Engineer: The target is a response regulator from Chitinophagaceae, possibly just one domain of it: MITVIIVEDQPEHQYNFKTIINNSPLFDCIGIYGNGKDAIEGILQHKPDAVIMDIGLPDISGVECIRELKPLVENVKFMVCTVFEDDENIFEALKAGASSYILKRGKPYQLTDALLEMHNGEMPVSSCIATKLLNYLPQAEEKPLEEKKDYTITKQEATILELLSKGCSYQEIADKLMIKIATLKWHIYNIFFKMKVKNRTSAINKYFSNGK

The starting minibinder is: QSSKKNIKKFLKSFLKQIRRLVEEGTASKEKLLKLLKAYAYLFFEFADEFDEEEEEESEEAVFDLQEAILKQ

The predicted pose of the binder on its target:
């Protein structure tokens, strides 16, 4: 039996979650808490296999509960379940140590399937939630990857290629351009994809050989 | 640290889901490219959590998936 604690302030949602969990022979609901402070105390005491954590608690955020609890109960798996598709909460929940992020409006089998996947070491995230991650990232508001078939090397990309050819490290290039190293790596990926090469040496050779 | 393991597990599952959607053929090209872009950005943000072999595998997977999506 996989033990589950439910953290949810709304009685209707508490009842729904409890019913879904206890209708499965795999799971047993061992606690229900209506606020974050009670949940922290209960989870520390009982150390369930899994926790269904609502973000919107009356006292503190469910994400903050996970952040406080995760270092203390490393084996407990936290599933965030919410009515809102807030992209910021998804990323913060992952950083805090959540093992899953799903919507409350899903079908009952989505909840029990996700709990089982999580228990088995997977990290289920619905495709709807995954799509919303685009709105959180700095480039999420821009066009999709390669949707426009423009393979022309841009002025900035040419600058990066020149710095690479001079033997500059990725960190040195990122510093010179005043961008994060992750942003530089993204540009380099695009350069390699546009040029149909998979490494730095091939990119430099192809670009400068052709553009004498 | 447990948060580092959590990010790696998430990224592996995210990529697995993108592969599944590509194989099913039910999602639009635009949606698949958006998902792949999101994966790539997150991967590069947390690249320090991966060793060199893992980075190469992930970058190659993104490259191959992007080509597969565009050929549809």
């Amino acid at each position: 039996m996989i033990t589950v604690i439910i953290v949810e302030d709304q009685p209707e949602h508490q009842y729904n979650f409890k019913t879904i969990i206890n209708n499965s022979p795999l799971f047993d609901c061992i606690g229900i808490y209506g606020n974050g402070k009670d949940a922290i105390e209960g989870i520390l005491q009982h150390k369930p296999d899994a926790v269904i954590m609502d973000i919107g608690l009356p006292d503190i955020s469910g994400v903050e509960c996970i952040r406080e609890l995760k270092p203390l109960v490393e084996n407990v798996k936290f599933m965030v379940c919410t009515v809102f598709e807030d992209d910021e909460n998804i990323f913060e929940a992952l950083k805090a140590g959540a093992s899953s992020y799903i919507l409350k409006r899903g079908k009952p089998y989505q909840l029990t399937d996700a709990l089982l996947e999580m228990h088995n070491g997977e990290m289920p995230v619905s495709s709807c939630i995954a799509t919303k991650l685009l709105n959180y990232l700095p480039q999420a508001e821009e066009k999709p990857l390669e949707e426009k078939k423009d393979y022309t090397i841009t002025k900035q990309e040419a600058t990066i290629l020149e710095l690479l050819s001079k033997g500059c490290s990725y960190q040195e290039i990122a510093d010179k351009l005043m961008i994060k190293i992750a942003t530089l790596k993204w540009h380099i990926y695009n350069i390699f994809f546009k040029m149909k090469v998979k490494n730095r040496t091939s990119a430099i050779n192809k670009y400068f050989s052709n553009g004498k | 640290q447990s948060s580092k393991k959590n990010i790696k597990k998430f990224l592996k599952s995210f990529l697995k889901q993108i592969r599944r959607l590509v194989e099913e053929g039910t999602a639009s090209k635009e949606k698949l490219l958006k998902l792949l872009k999101a994966y790539a950005y997150l991967f590069f943000e947390f690249a320090d959590e991966f060793d060199e072999e893992e980075e190469e595998e992930s970058e190659e997977a993104v490259f191959d998936l992007q080509e597969a999506i565009l050929k549809q």

Analyst: All structures here are computed, and every effect on binding is a prediction from scoring them, not a measurement.

Engineer: What does Leu42 to Asp do in the binder's second helix?

Analyst: That mutant is inferior to the starting design by the score. Leu42 rests against the target's Phe91 and Leu133, whereas with Asp no reliable binding arrangement emerges. Burying a carboxylate in that greasy patch is probably too costly.

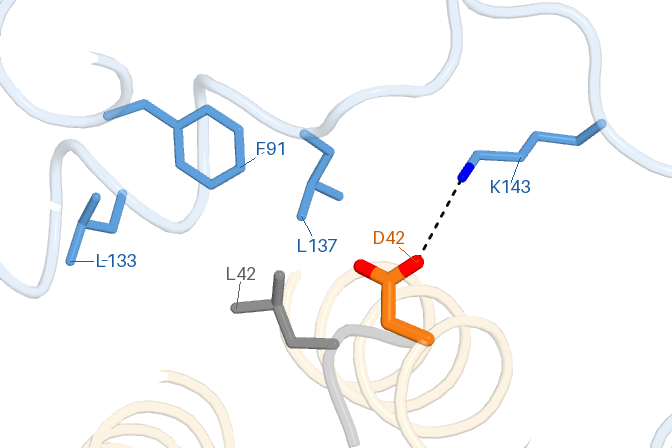
Leu42 to Asp near the target's Phe91 and Leu133, with the old side chain gray, the new one orange and target residues blue. The close-ups each come from a single predicted structure, whose polar contacts are dashed; only those that persist from model to model count as bonds in the text.

Engineer: And Gln66 to Tyr, in the third helix?

Analyst: By the score it is superior, and it becomes the current lead. Gln66 touches the target's Leu145 and Phe193 and hydrogen bonds to Tyr189. Tyr keeps only Phe193, but the binder shifts, and its Phe10 reaches the target's Ile129. Aromatic packing may help, though the shift blurs the cause.

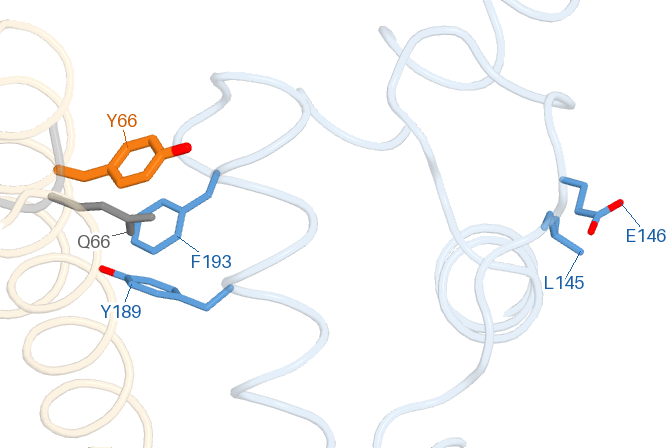
Gln66 to Tyr, with the target's Leu145, Tyr189 and Phe193.

Engineer: What about Ser13 to Gly and Leu21 to Met in the first helix, with Glu59 to Lys in the third?

Analyst: The trio is superior by the score, and all three carry forward. Gly13 loses a hydrogen bond to the backbone of the target's Met123, and Met21 only grazes its Ser127. Position 59 moves from the target's Tyr189 to Trp186, which the binder's Phe44 now contacts too. Lysine can lie favorably along an aromatic ring, but no single mutation can be credited.

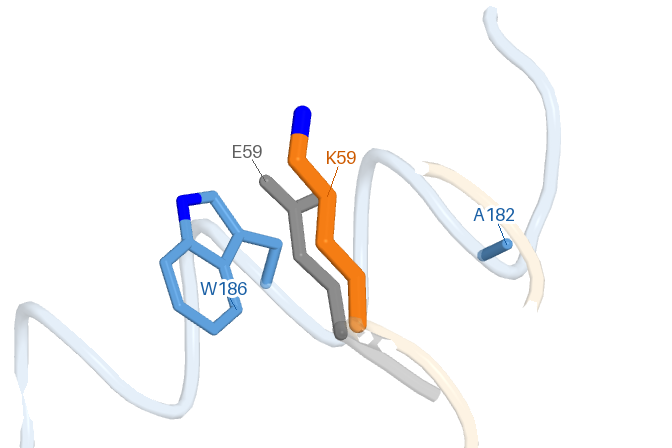
Glu59 to Lys near the target's Ala182 and Trp186, with the old binder laid onto the new pose.

Engineer: How does Gln17 to Glu fare with Lys37 to Ser?

Analyst: It is far inferior to the current lead by the score. In the first helix, Glu17 keeps glutamine's contacts with the target's Val125, Ser126 and Ser127, adding a hydrogen bond to the Ser127 backbone. In the second, Ser37 still touches the target's Phe193, but Phe44 loses Trp186. These modest changes don't explain so large a drop.

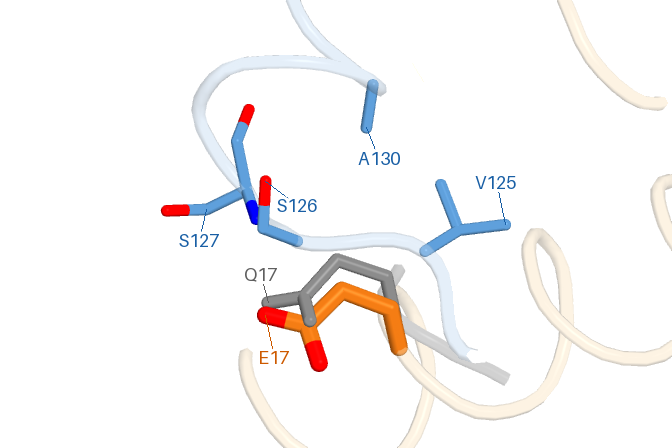
Gln17 to Glu beside the target's Val125, Ser126 and Ser127.

Engineer: Suppose we combine Leu42 to Ala, Phe44 to Arg and Glu56 to Arg.

Analyst: The score rates that far inferior, and the binder finds no dependable placement. In the current lead, Leu42 meets the target's Phe91, Phe44 its Trp186, and third-helix Glu56 its Lys180 and Ala182. Lost hydrophobic packing and a positive charge near Lys180 could both contribute.

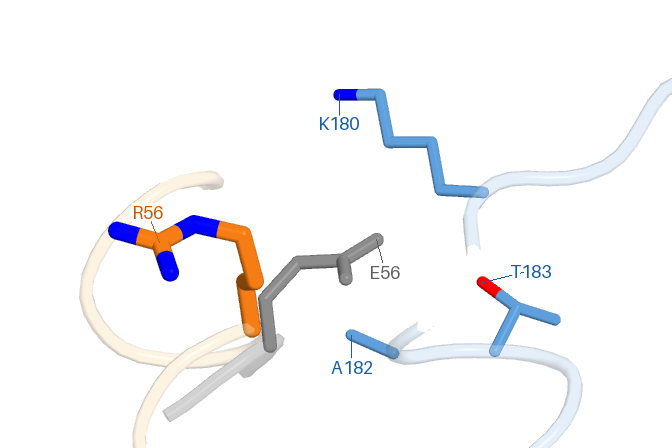
Glu56 to Arg, with the target's Lys180, Ala182 and Thr183.

Engineer: What does Lys37 to Ser do alone?

Analyst: It is inferior by the score, though less so than when paired with Glu17. Lysine lies against the target's Phe193, while serine only brushes Leu137, Tyr189 and Phe193. The binder's Ala40 also loses the target's Tyr189. Lysine's long hydrocarbon stem probably provides packing that serine cannot.

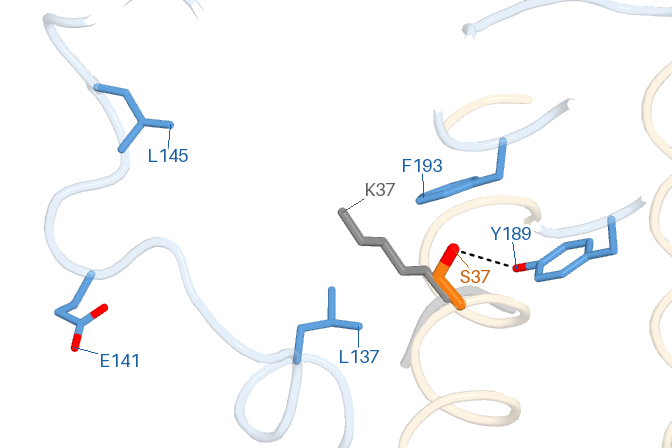
Lys37 to Ser among the target's Leu137, Tyr189 and Phe193.

Engineer: And Gln17 to Glu, Lys37 to Ser and Glu45 to Lys together?

Analyst: This mutant is inferior to the current lead by the score. Glu17 again bonds to the target's Ser127 backbone, Ser37 touches Phe193, and Phe44 loses Trp186. Position 45, in the second helix, has no lasting target contact either way. Lys45 softens the pair's loss, perhaps by offsetting their more negative charge, but no contact at that position explains it.

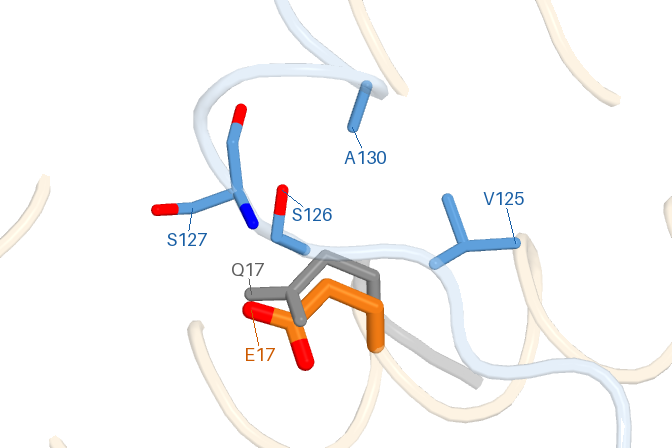
Gln17 to Glu, with the target's Val125 through Ser127 and Ala130.

Engineer: What happens with Tyr66 to Phe?

Analyst: By the score, the result is far inferior. In the current lead, Tyr66 sits against the target's Tyr189 and Phe192 and hydrogen bonds to the Val197 backbone. Phe preserves the packing but lacks the hydroxyl, which suggests that this polar link matters greatly.

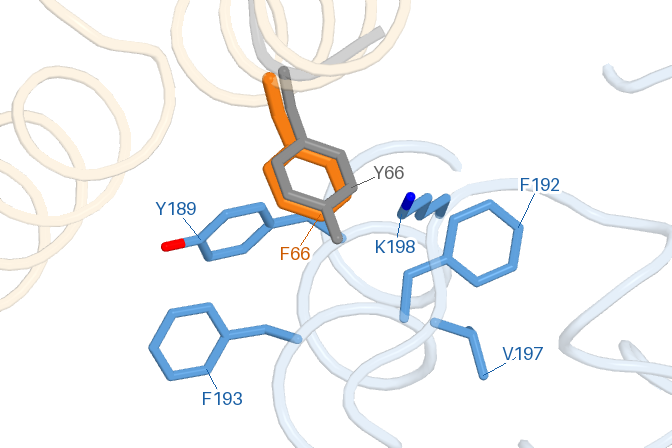
Tyr66 to Phe near the target's Tyr189, Phe192 and Val197.

Engineer: How about Ala40 to Gly with Phe44 to Tyr, both in the second helix?

Analyst: The pair is superior by the score and joins the current lead. Gly40 makes only faint contact where alanine met the target's Tyr189, while position 44 spreads from Trp186 alone to Lys185, Trp186 and Tyr189. The binder's Tyr41 gains the target's Tyr136 and Trp186, although Glu56 and Lys59 lose contacts. Glycine may make room for the rings to settle, but the two mutations can't be separated.

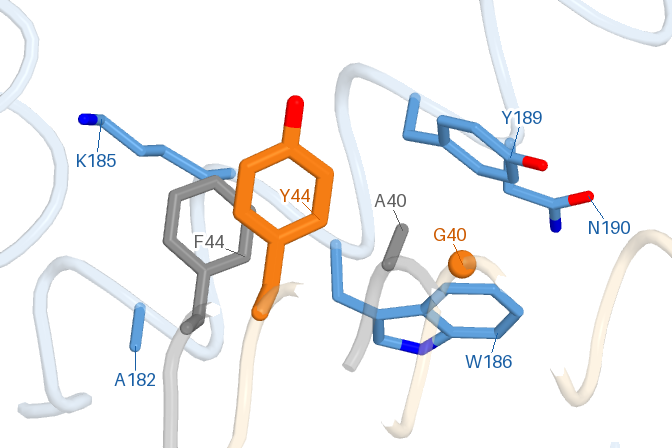
Ala40 to Gly and Phe44 to Tyr beside the target's Lys185, Trp186 and Tyr189.

Engineer: What does Val62 to Ser do in the third helix?

Analyst: It is about level by the score, so the current lead keeps valine. Packing against the target's Tyr189 gives way to a hydrogen bond with it, apparently an even trade. Tyrosine offers both a ring and a hydroxyl, so either partner can suit it.

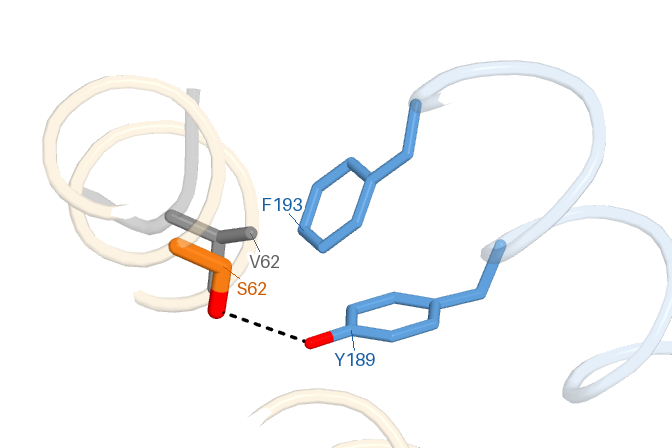
Val62 to Ser, with the target's Tyr189 and Phe193.

Engineer: What comes of Phe14 to Lys, Gln17 to Lys and Phe63 to Leu?

Analyst: They leave the binder far inferior by the score, without a trustworthy modelled complex. Phe14, in the first helix, normally covers the target's Ala130 and Leu133. Gln17 lies along its Val125 through Ser127, and third-helix Phe63 against its Lys198. A charge on the nonpolar patch under Phe14 is a plausible cause, though it isn't isolated.

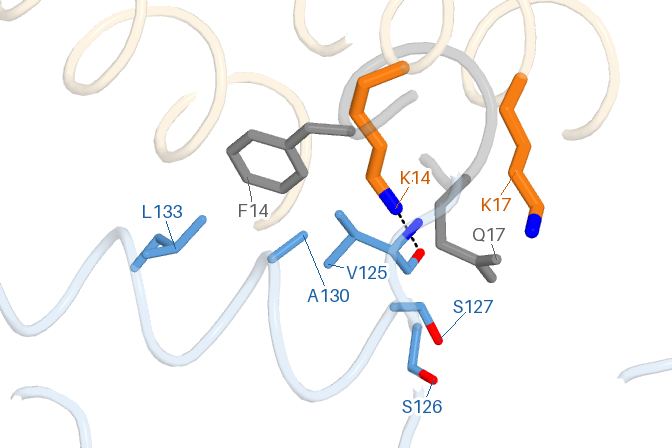
Phe14 to Lys and Gln17 to Lys near the target's Ser127, Ala130 and Leu133.

Engineer: And Gln17 to Val, Leu35 to Ile and Val62 to Leu?

Analyst: That combination is far inferior by the score, and its placement is uncertain. It alters contacts with the target's Val125 through Ser127, with Ala130 and Leu134 under second-helix Leu35, and with Tyr189. Val and Ile branch close to the backbone and suit helices less well than the residues they replace, but the responsible mutation is unclear.

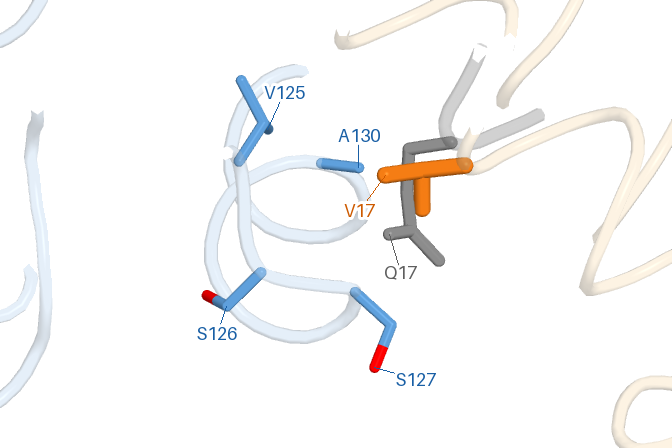
Gln17 to Val beside the target's Val125, Ser126 and Ser127.

Engineer: What about Glu49 to Tyr, in the second helix?

Analyst: The score finds it superior, and Tyr49 is kept. Glu49 has no persistent target contact, while tyrosine just reaches the target's Lys95, and the binder's Ile7 gains contact with the target's Leu94. This edge of the interface may close up better, though such light contact explains little.

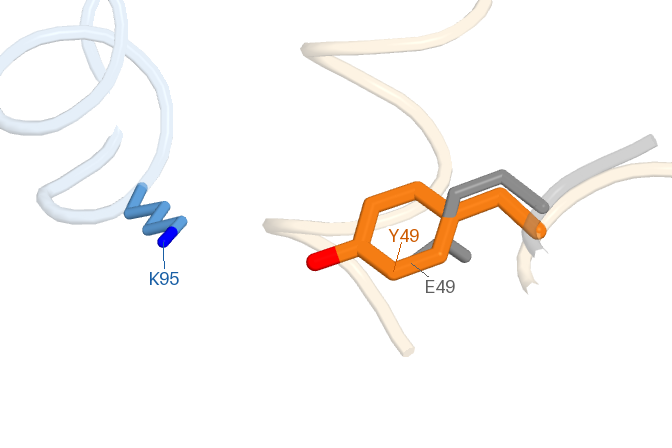
Glu49 to Tyr near the target's Lys95.

Engineer: How do Phe10 to Leu and Lys37 to Ala compare?

Analyst: Together they are inferior to the current lead by the score. First-helix Phe10 fills a pocket formed by the target's Ile90, Phe91, Leu94, Met123, Val125, Ile129 and Leu133, and leucine no longer reaches Val125, Ile129 or Leu133. Ala37 keeps the target's Leu137 but gives up lysine's Phe193 contact and its hydrogen bond to Asn190. Either shortening could account for the loss.

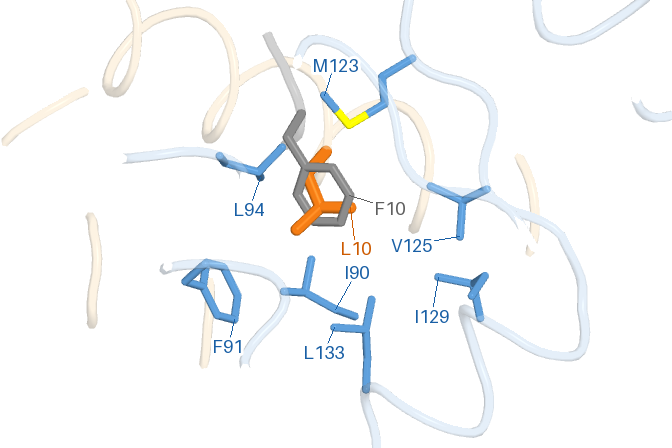
Phe10 to Leu among the target's Phe91, Leu94, Met123, Val125, Ile129 and Leu133.

Engineer: And Leu42 to Gly with Phe63 to Tyr?

Analyst: By the score, that mutant is far inferior. Glycine abandons leucine's contacts with the target's Phe91, Leu133 and Tyr136, and the binder's nearby Ala38 and Tyr41 lose contacts too. Position 63 moves from the target's Lys198 to Lys196. Given the other Leu42 replacements, the emptied hydrophobic site seems the likelier cause.

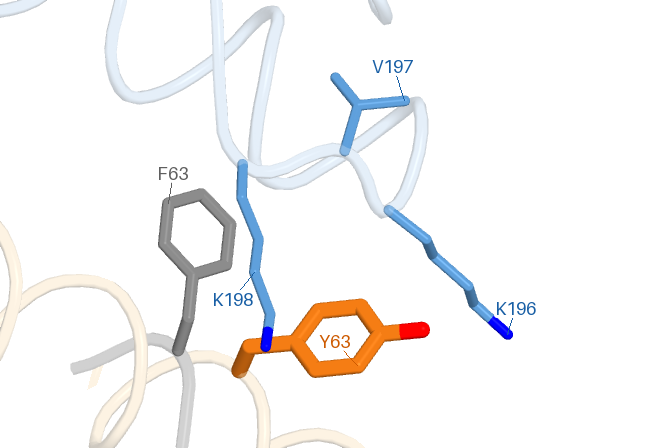
Phe63 to Tyr, with the target's Lys196, Val197 and Lys198.

Engineer: What do Gln17 to Glu, Leu35 to Ile and Tyr66 to Arg give?

Analyst: A mutant that is inferior by the score. Glu17 adds its bond to the target's Ser127, and Ile35 retains Ala130 and Leu134. Tyr66 now bonds to the target's Phe193 backbone; arginine bonds to the Phe192 and Val197 backbones instead, with the same packing on Phe193 and Lys196. The contacts don't explain the decline, and extra hydrogen bonds evidently guarantee no gain.

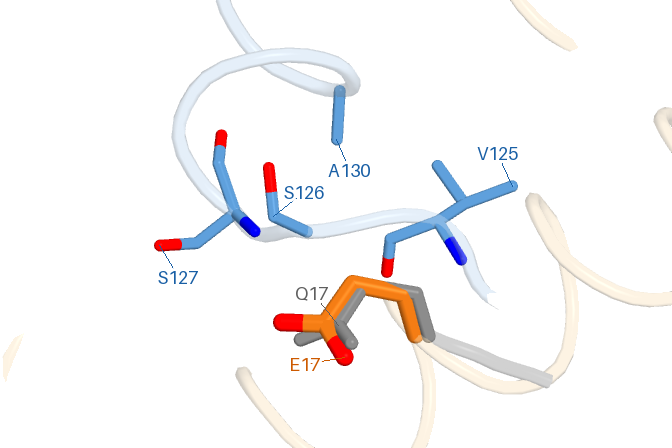
Gln17 to Glu next to the target's Val125, Ser126, Ser127 and Ala130.

Engineer: What about Phe10 to Trp, Leu35 to Tyr and Glu55 to Arg?

Analyst: That set is far inferior by the score, with no convincing bound arrangement. Trp10 may overfill the pocket around the target's Phe91 and Val125, and Tyr35 may crowd its Ala130 and Leu134. In the third helix, Arg55 puts a like charge where glutamate forms a salt bridge with the target's Lys185. Any of them could be responsible.

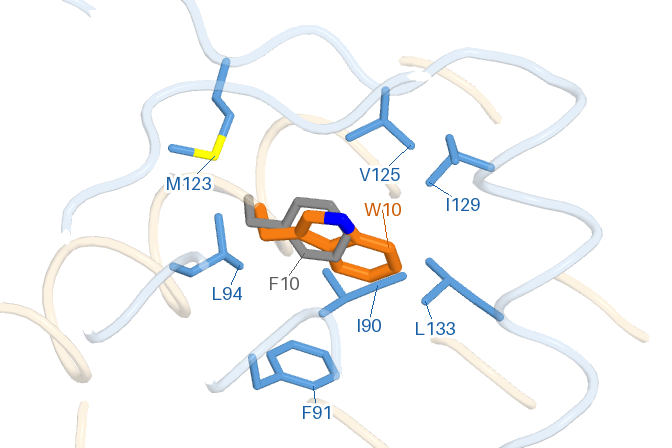
Phe10 to Trp among the target's Phe91, Leu94, Val125 and Leu133, with the mutant laid onto the earlier design's pose.

Engineer: And Leu35 to Gly?

Analyst: On its own it is far inferior by the score. Leucine covers the target's Ala130 and Leu134, whereas glycine scarcely reaches Leu134. It probably leaves a hydrophobic gap and may loosen the helix too.

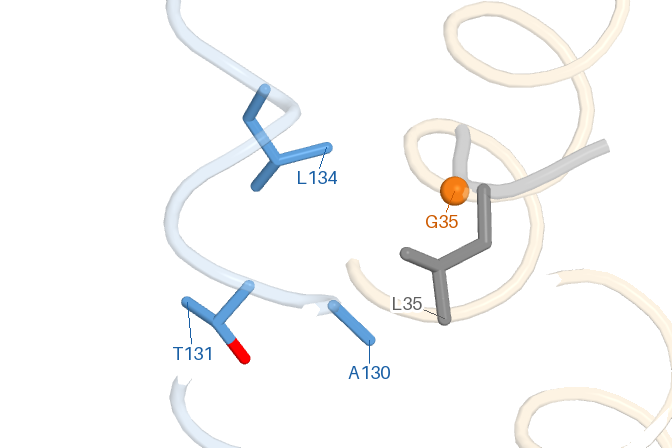
Leu35 to Gly, with the target's Ala130, Thr131 and Leu134.

Engineer: Which design is best overall?

Analyst: The one carrying Gly13, Met21, Gly40, Tyr44, Tyr49, Lys59 and Tyr66. It is far superior to the start by the score, and its interface is predicted with confidence: QSSKKNIKKFLKGFLKQIRRMVEEGTASKEKLLKLLKAYGYLFYEFADYFDEEEEEESKEAVFDLYEAILKQ

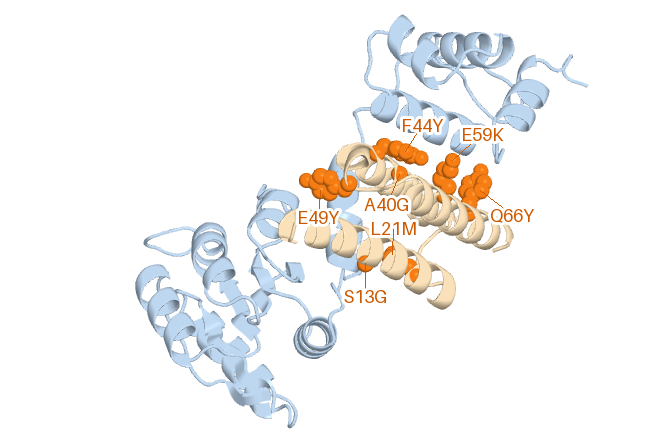
The final complex, with the target pale blue, the binder pale orange and side chains that differ from the start as orange spheres.

Engineer: So what does this target want from a binder?

Analyst: The predictions favor well-fitted hydrophobic side chains across the target's surface from Phe91 to Leu134. The binder's Leu35 and Leu42 have direct support, while the case for Phe10 and Phe14 rests on their contacts and on combined mutants.

Along the target's stretch from Lys185 to Lys198, they favor side chains that both pack and offer polar groups: Tyr66 bonding to the backbone, a long Lys37 reaching Phe193 and Asn190, and Tyr44, paired with Gly40, against Trp186 and Tyr189. Position 62 accepts Val or Ser, and the edge near the target's Lys95 favors Tyr49 over Glu.

They argue against putting charge on the hydrophobic patch, stripping the side chain from 35 or 42, shortening Lys37, or removing the Tyr66 hydroxyl. Less certainly, they also disfavor resizing Phe10 or replacing Gln17.